Engineer: The target is the multiple antibiotic resistance protein MarA from Enterobacterales: MTTFTKDVINDIISWIEVNIDTPLSVQCVAEYSGYSKWHLQRIFKKETGLTLGKYIRNRKLTLIAQNLKNSNEPILSLACRYGFESQQSFTRSFTHYFSVSPHRYRTSDFRAEYKYIHQPSSPGRNRPVTKI

The starting minibinder is: VSEEEIEEIEEKLEARYERMYRRLLRRHGGKVSARQRRRLWRAFARDYRREVRRRRARAARRAA

The two are predicted to dock like this:
Amino acid sequence: MTTFTKDVINDIISWIEVNIDTPLSVQCVAEYSGYSKWHLQRIFKKETGLTLGKYIRNRKLTLIAQNLKNSNEPILSLACRYGFESQQSFTRSFTHYFSVSPHRYRTSDFRAEYKYIHQPSSPGRNRPVTKI
Amino acid sequence: VSEEEIEEIEEKLEARYERMYRRLLRRHGGKVSARQRRRLWRAFARDYRREVRRRRARAARRAA
């Protein structure tokens, strides 16, 4: 991995963080960067250890968890707004990441700490949340 | 286009663009703006697509 490629990936991560609260997709990032989708994912994984799609998904799940606590928006509506293709797929991803279902998370009294759901952007983070 | 050809293209272009980038860093005291980096990586992406196209044209020269 060259110095050039490393600095490019850091710029791309910064752009993602500014835009993470939108319907951001791998295609959107590819269009911003000018790279093809498959080439972008290749260099992103090499530099960070995560596929770009997994990185974006994990960040979206963090925002959805915040919305589950802070609003009454239907779970299906949240999943669709952030681009999940089905409620089943969303629930599986959410439960894997947070170890509780979206419904259970919303109705519980506990909140995940910032170190389990959200960290400041930095290159190289694969799984910022450890299971408890 | 084969995985070996892709790696060959990447190695060639990464080396070229690393030299260009390091020259820019030296010229600007170790700092290059995000705009300058984006201009350079867009050029990289263009060159990459051109190289793939060139390799495909070469392959299309089969006798039929």
């Amino acid at each position: 991995m060259t110095t050039f490629t490393k600095d490019v990936i850091n710029d791309i991560i910064s752009w993602i963080e500014v835009n993470i609260d939108t319907p951001l997709s791998v295609q959107c990032v590819a269009e911003y960067s000018g790279y093809s989708k498959w080439h972008l994912q290749r260099i992103f994984k090499k530099e960070t250890g995560l596929t770009l799609g997994k990185y974006i998904r994990n960040r979206k799940l963090t925002l959805i968890a915040q919305n589950l606590k802070n609003s009454n928006e239907p779970i299906l509506s949240l999943a669709c707004r952030y681009g999940f293709e089905s409620q089943q797929s969303f629930t599986r991803s959410f439960t894997h990441y947070f170890s509780v279902s979206p419904h259970r998370y919303r109705t519980s009294d506990f909140r995940a700490e910032y170190k389990y759901i959200h960290q400041p952007s930095s290159p190289g983070r694969n799984r910022p949340v450890t299971k408890i | 286009v084969s995985e070996e050809e892709i790696e060959e293209i990447e190695e060639k272009l990464e080396a070229r663009y690393e030299r260009m980038y390091r020259r820019l860093l030296r010229r600007h005291g170790g700092k290059v703006s995000a705009r300058q980096r984006r201009r350079l990586w867009r050029a990289f992406a263009r060159d990459y697509r051109r190289e793939v196209r060139r390799r495909r044209a070469r392959a299309a020269r089969r006798a039929a």

Analyst: All structures and binding effects here are computed rather than measured, so they may be mistaken.

Engineer: What does W41D do to the binder?

Analyst: It scores far below the start. W41, on the binder's second helix, lies against target F4, V8, D11, Y32, S33 and Y35. The variant has no reliable placement, plausibly because a negative charge suits neither that largely nonpolar patch nor nearby D11.

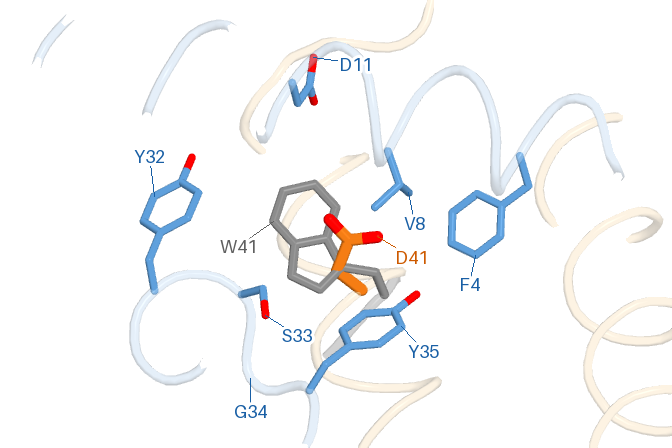
W41D overlaid on the earlier pose near target F4, V8, D11 and Y35, with the old side chain gray, the new orange and target residues blue. In every panel, a dashed line is a polar contact in that particular model; the text follows the consensus of the predictions, so the two can differ.

Engineer: And Y17S+Y21M+L40I?

Analyst: Predicted binding drops sharply. All three original residues touch target F4, and binder Y21 also hydrogen-bonds to target D7. Disturbing the cover around F4 may be why the binder no longer docks convincingly, though no single swap can be blamed.

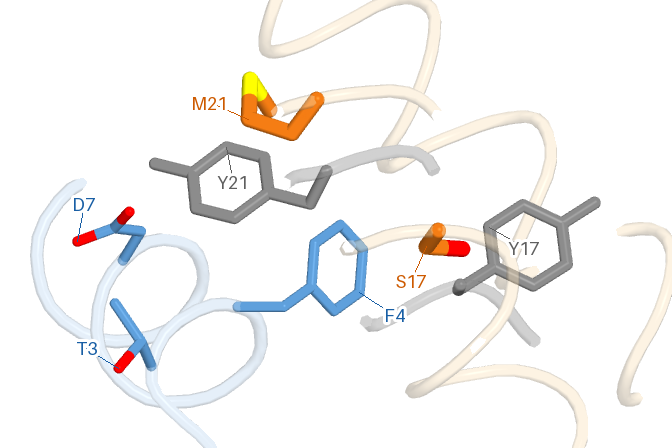
Y21M and Y17S near target T3, F4 and D7.

Engineer: How does E10I+R22K+R42I fare?

Analyst: It scores level with the start, which stays the running best. On the first helix, position 10 trades a salt bridge with target R42 for nonpolar contact with W38 and H39, while binder E7 picks up a bridge to that arginine. Binder positions 22 and 42 lose their hydrogen bonds, so gains and losses may cancel.

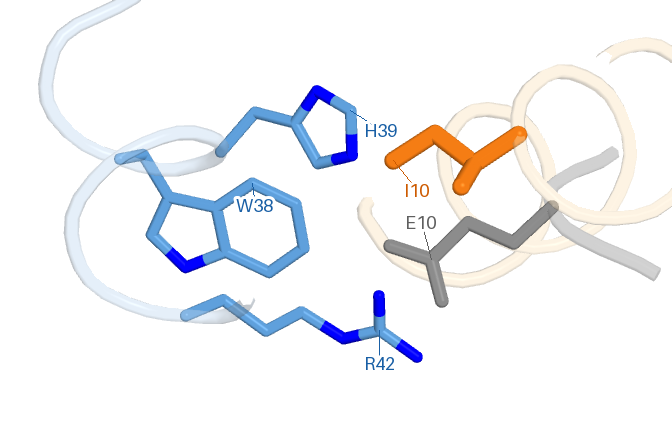
E10I near target W38, H39 and R42.

Engineer: What about E10K+E18W+A45Y?

Analyst: This round is predicted to diminish binding greatly. No dependable complex emerges, so the reasons are guesses. Lysine puts a positive charge by target R42, tryptophan cannot replicate E18's hydrogen bonds to target T3 and the F4 backbone, and tyrosine may crowd target Y35.

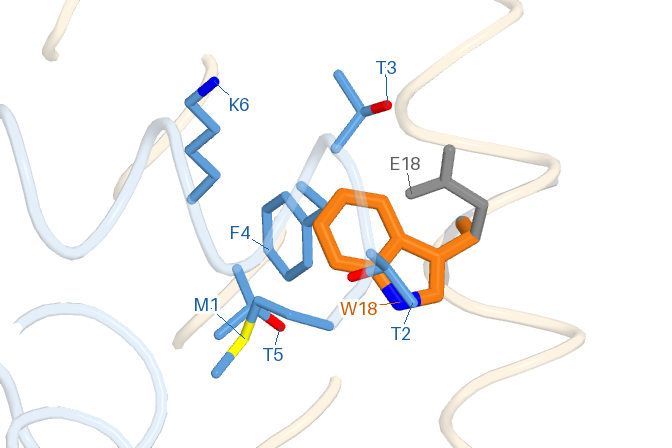
E18W overlaid on the earlier pose near target T2, T3 and F4.

Engineer: Next is E3A+R37M+Y48D+R49K.

Analyst: That lands far below the start, with its docking uncertain. The swaps remove the charges bridging binder E3 to target R42 and binder R37 to target D11, and the ring resting on target W38 and H39. They also replace an arginine bonded to the target's G34 backbone. Their separate costs are unknown.

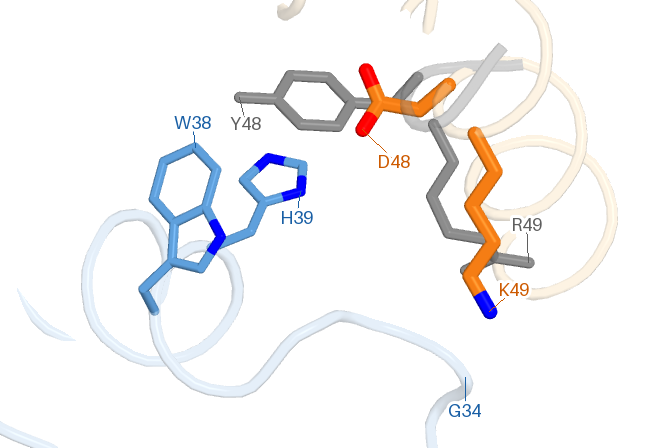
Y48D and R49K overlaid on the earlier pose near target G34, W38 and H39.

Engineer: What comes of R22Q+A34V+A45N?

Analyst: It scores above the start and becomes the running best. Binder V34 reaches target D11 more fully than alanine does, and N45 keeps contact with target Y35 while adding a hydrogen bond to the G34 backbone. Together these may outweigh position 22's lost bond to target T3.

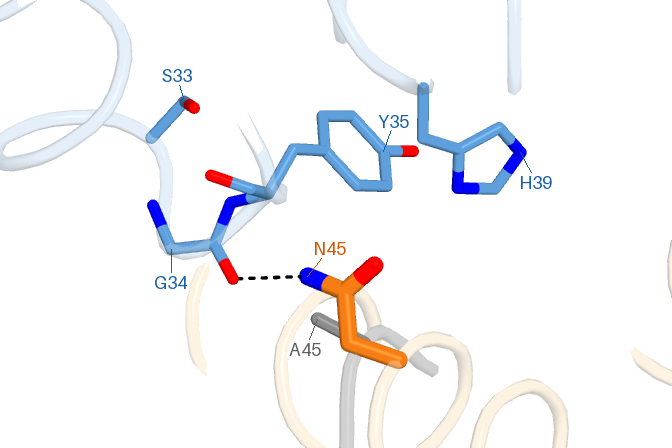
A45N near target S33, G34, Y35 and H39.

Engineer: What happens with W41A?

Analyst: It is predicted to boost binding, and it carries forward. The tryptophan spans target F4, V8, I12, S33 and Y35, whereas alanine sits against just G34 and Y35. Binder R37 now reaches target F4, and N45 shifts to S36, suggesting that the helix settles better with less bulk. Aspartate's poor showing here therefore probably reflects its charge more than the missing ring.

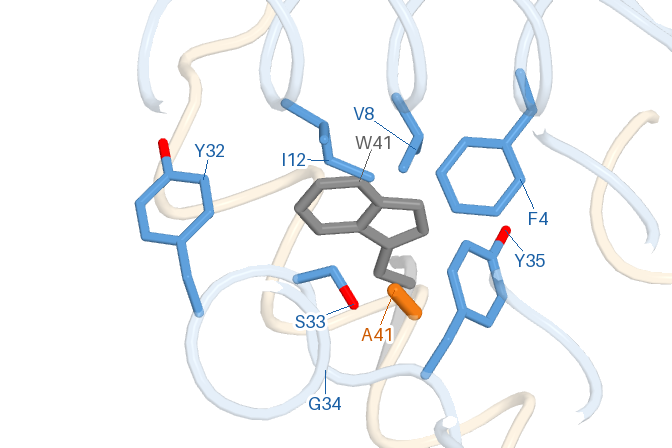
W41A near target F4, V8, G34 and Y35.

Engineer: And Y21V?

Analyst: The design falls far below the running best and has no trustworthy binding position. Binder Y21 lays its ring against target T3 and F4 and hydrogen-bonds to D7. Valine lacks both the reach and the hydroxyl, and this lone swap shows how much the predictions depend on that tyrosine.

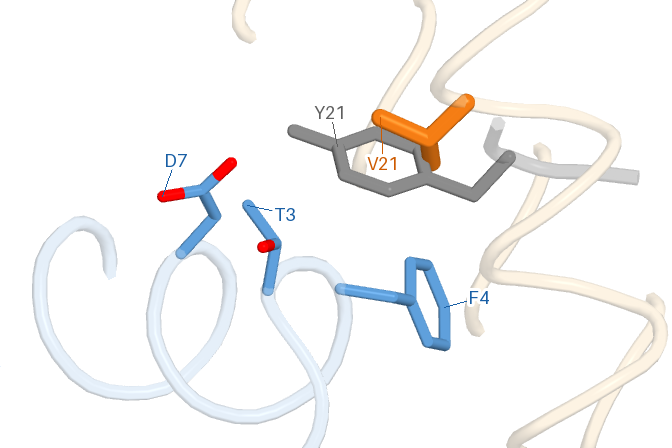
Y21V near target T3, F4 and D7.

Engineer: What does E14Q+E18H+A41W give?

Analyst: A large predicted loss of binding. Binder H18 still touches target T3 but makes none of glutamate's hydrogen bonds. Tryptophan returns to target F4 and V8, while the binder's R37 loses F4 and its N45 loses S36, undoing gains that came with alanine. Either swap could contribute, while Q14 remains peripheral.

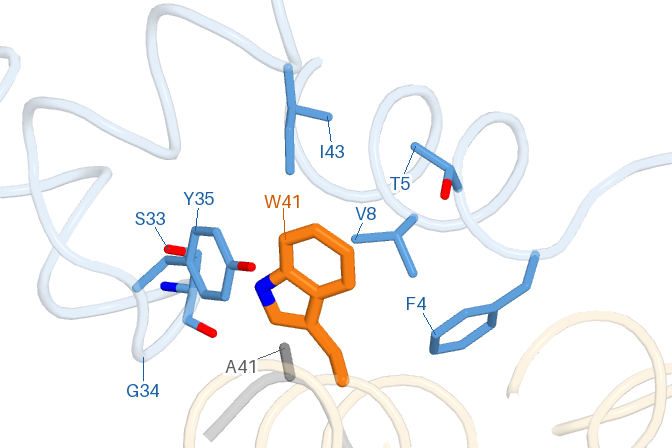
A41W near target F4, V8, Y35 and I43.

Engineer: How about E3D+E14S+L40Y?

Analyst: It scores about even, so the running best stands. The shorter D3 gives up the salt bridge to target R42, S14 only grazes the target, and Y40 meets target F4 as leucine does. That bridge seems dispensable, and position 40 appears to have room for a ring.

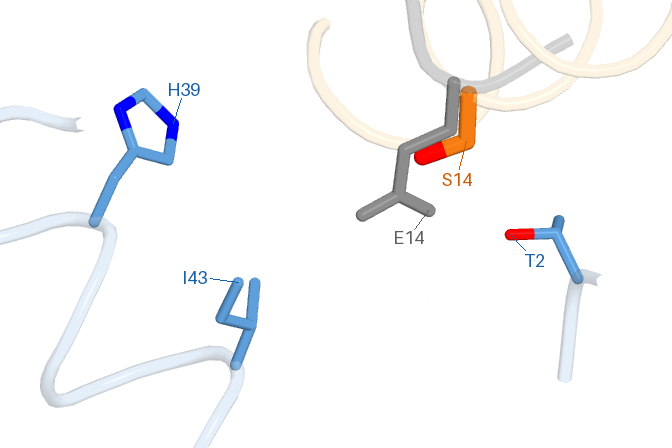
E14S near target T2, H39 and I43.

Engineer: What is the effect of I6A?

Analyst: Predicted binding is essentially unchanged, and the swap is not kept. Alanine loses isoleucine's contact with target W38, so that nonpolar contact apparently contributes little.

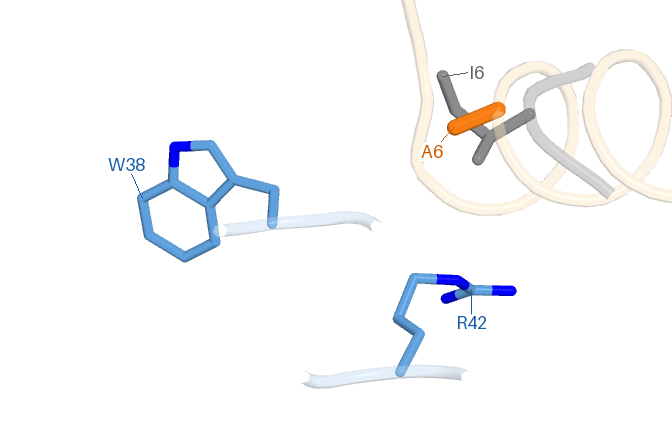
I6A near target W38 and R42.

Engineer: Then E7D+R37H+R42T+N45L?

Analyst: This combination scores far below the running best. Binder H37 stays near target F4, D7 and V8 but loses the salt bridge to D11. Binder T42 lets go of target G34, and L45 cannot make asparagine's hydrogen bond to the S36 backbone. A new bridge from binder D7 to target R42 apparently cannot make up for these losses.

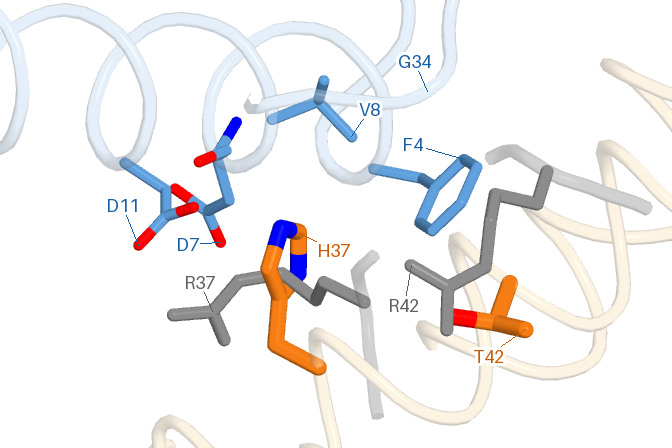
R37H and R42T near target F4, D7, D11 and G34.

Engineer: Where does E10D+R37Y+L40S+Y48I land?

Analyst: It is predicted to diminish binding severely. The binder shifts, with S40 and Y17 both leaving target F4 and I48 leaving W38. Binder D10 keeps its bridge to target R42, but Y37 trades the D11 bridge for a hydrogen bond to target Y35. Losing both a charge pair and nonpolar cover could explain the drop.

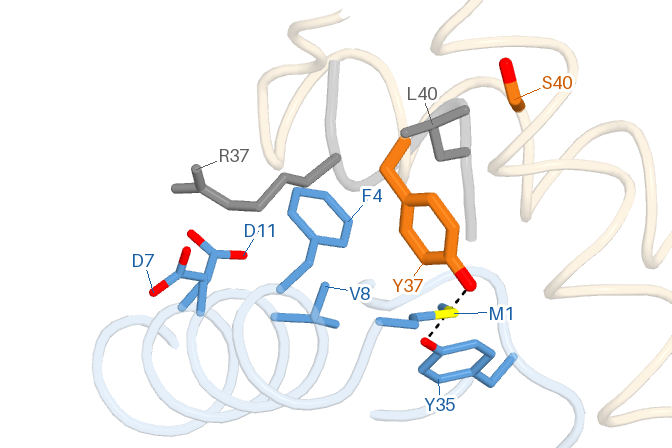
R37Y and L40S near target F4, V8, D11 and Y35.

Engineer: And E10Q?

Analyst: It scores on a par with the running best and is set aside. Glutamine keeps the contacts with target W38, H39 and R42, replacing the salt bridge with a hydrogen bond. Like the round with isoleucine here, this suggests the charge is optional.

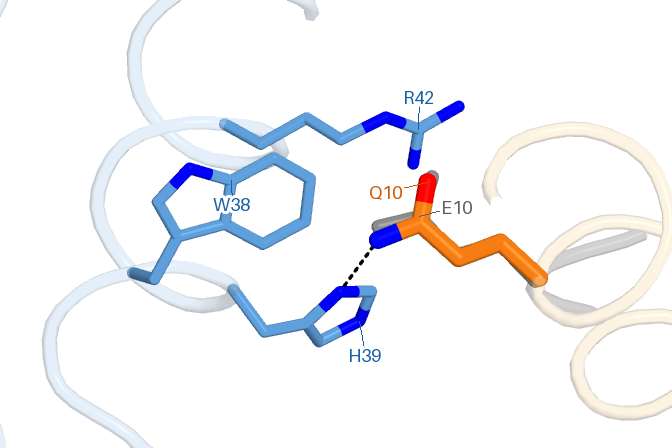
E10Q near target W38, H39 and R42.

Engineer: What does I6M change?

Analyst: Predicted binding holds steady, so isoleucine stays. Methionine rests against target W38 in its place, and binder E7 gains contact with target R42. Together with the alanine result, this points to a tolerant position.

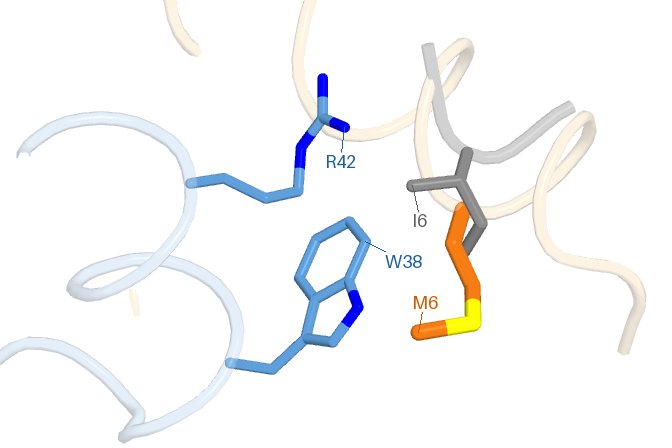
I6M near target W38 and R42.

Engineer: How does I6L+V34Y+F44E+N45S do?

Analyst: It scores above the running best and replaces it. Binder Y34 moves from target D11 to Y32, touching it and hydrogen-bonding to its backbone. E44 keeps phenylalanine's contacts with target Y35 and H39 and adds a hydrogen bond to Y35. S45 keeps the S36 backbone bond and adds one to H39.

L6 moves from target W38 to R42, and binder E14 gains a bridge to target K46, though close to the like charge of E47. The added polar contacts plausibly help, but no swap can be credited alone.

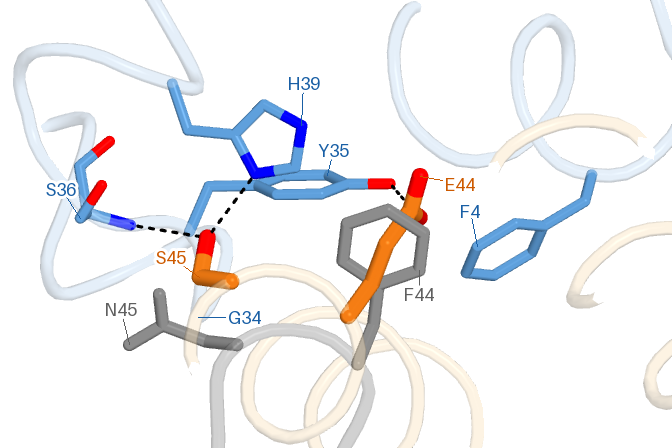
N45S and F44E near target Y35, S36 and H39.

Engineer: Which design is best overall?

Analyst: The one carrying I6L+R22Q+A34Y+W41A+F44E+A45S, which scores far above the start and has a confidently predicted interface: VSEEELEEIEEKLEARYERMYQRLLRRHGGKVSYRQRRRLARAESRDYRREVRRRRARAARRAA

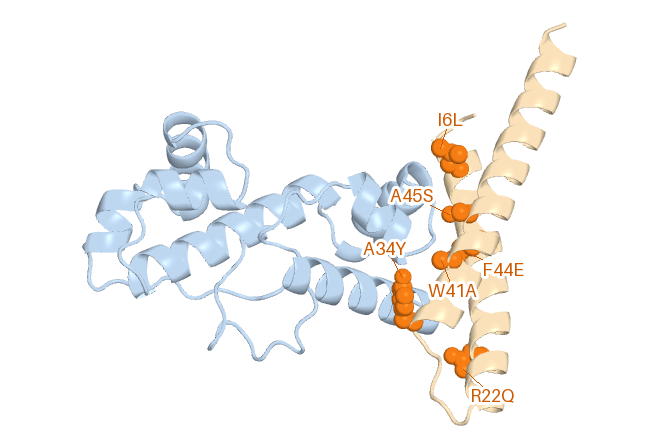
The whole final complex, with the target pale blue, the binder pale orange and side chains that differ from the start as orange spheres.

Engineer: What does this target want from a binder?

Analyst: The predictions favor surrounding target F4 with aromatic or nonpolar side chains at binder positions 17, 21 and 40. The clearest case is Y21, which also bonds to target D7. They also favor keeping binder E18 for hydrogen bonds around target T3 and binder R37 for the bridge to target D11, though neither is changed alone.

Along the target's G34 to S36 loop, they favor a small, uncharged residue at binder position 41. Hydrogen-bonding side chains at 34, 44 and 45 look helpful as a group, meeting target Y32, Y35, S36 and H39. Binder positions 3, 6 and 10, near target W38 and R42, are more forgiving.

They argue against aspartate or tryptophan's bulk at 41, against shrinking Y21, and, less certainly, against large side chains at 45 or stripping the cover from target F4.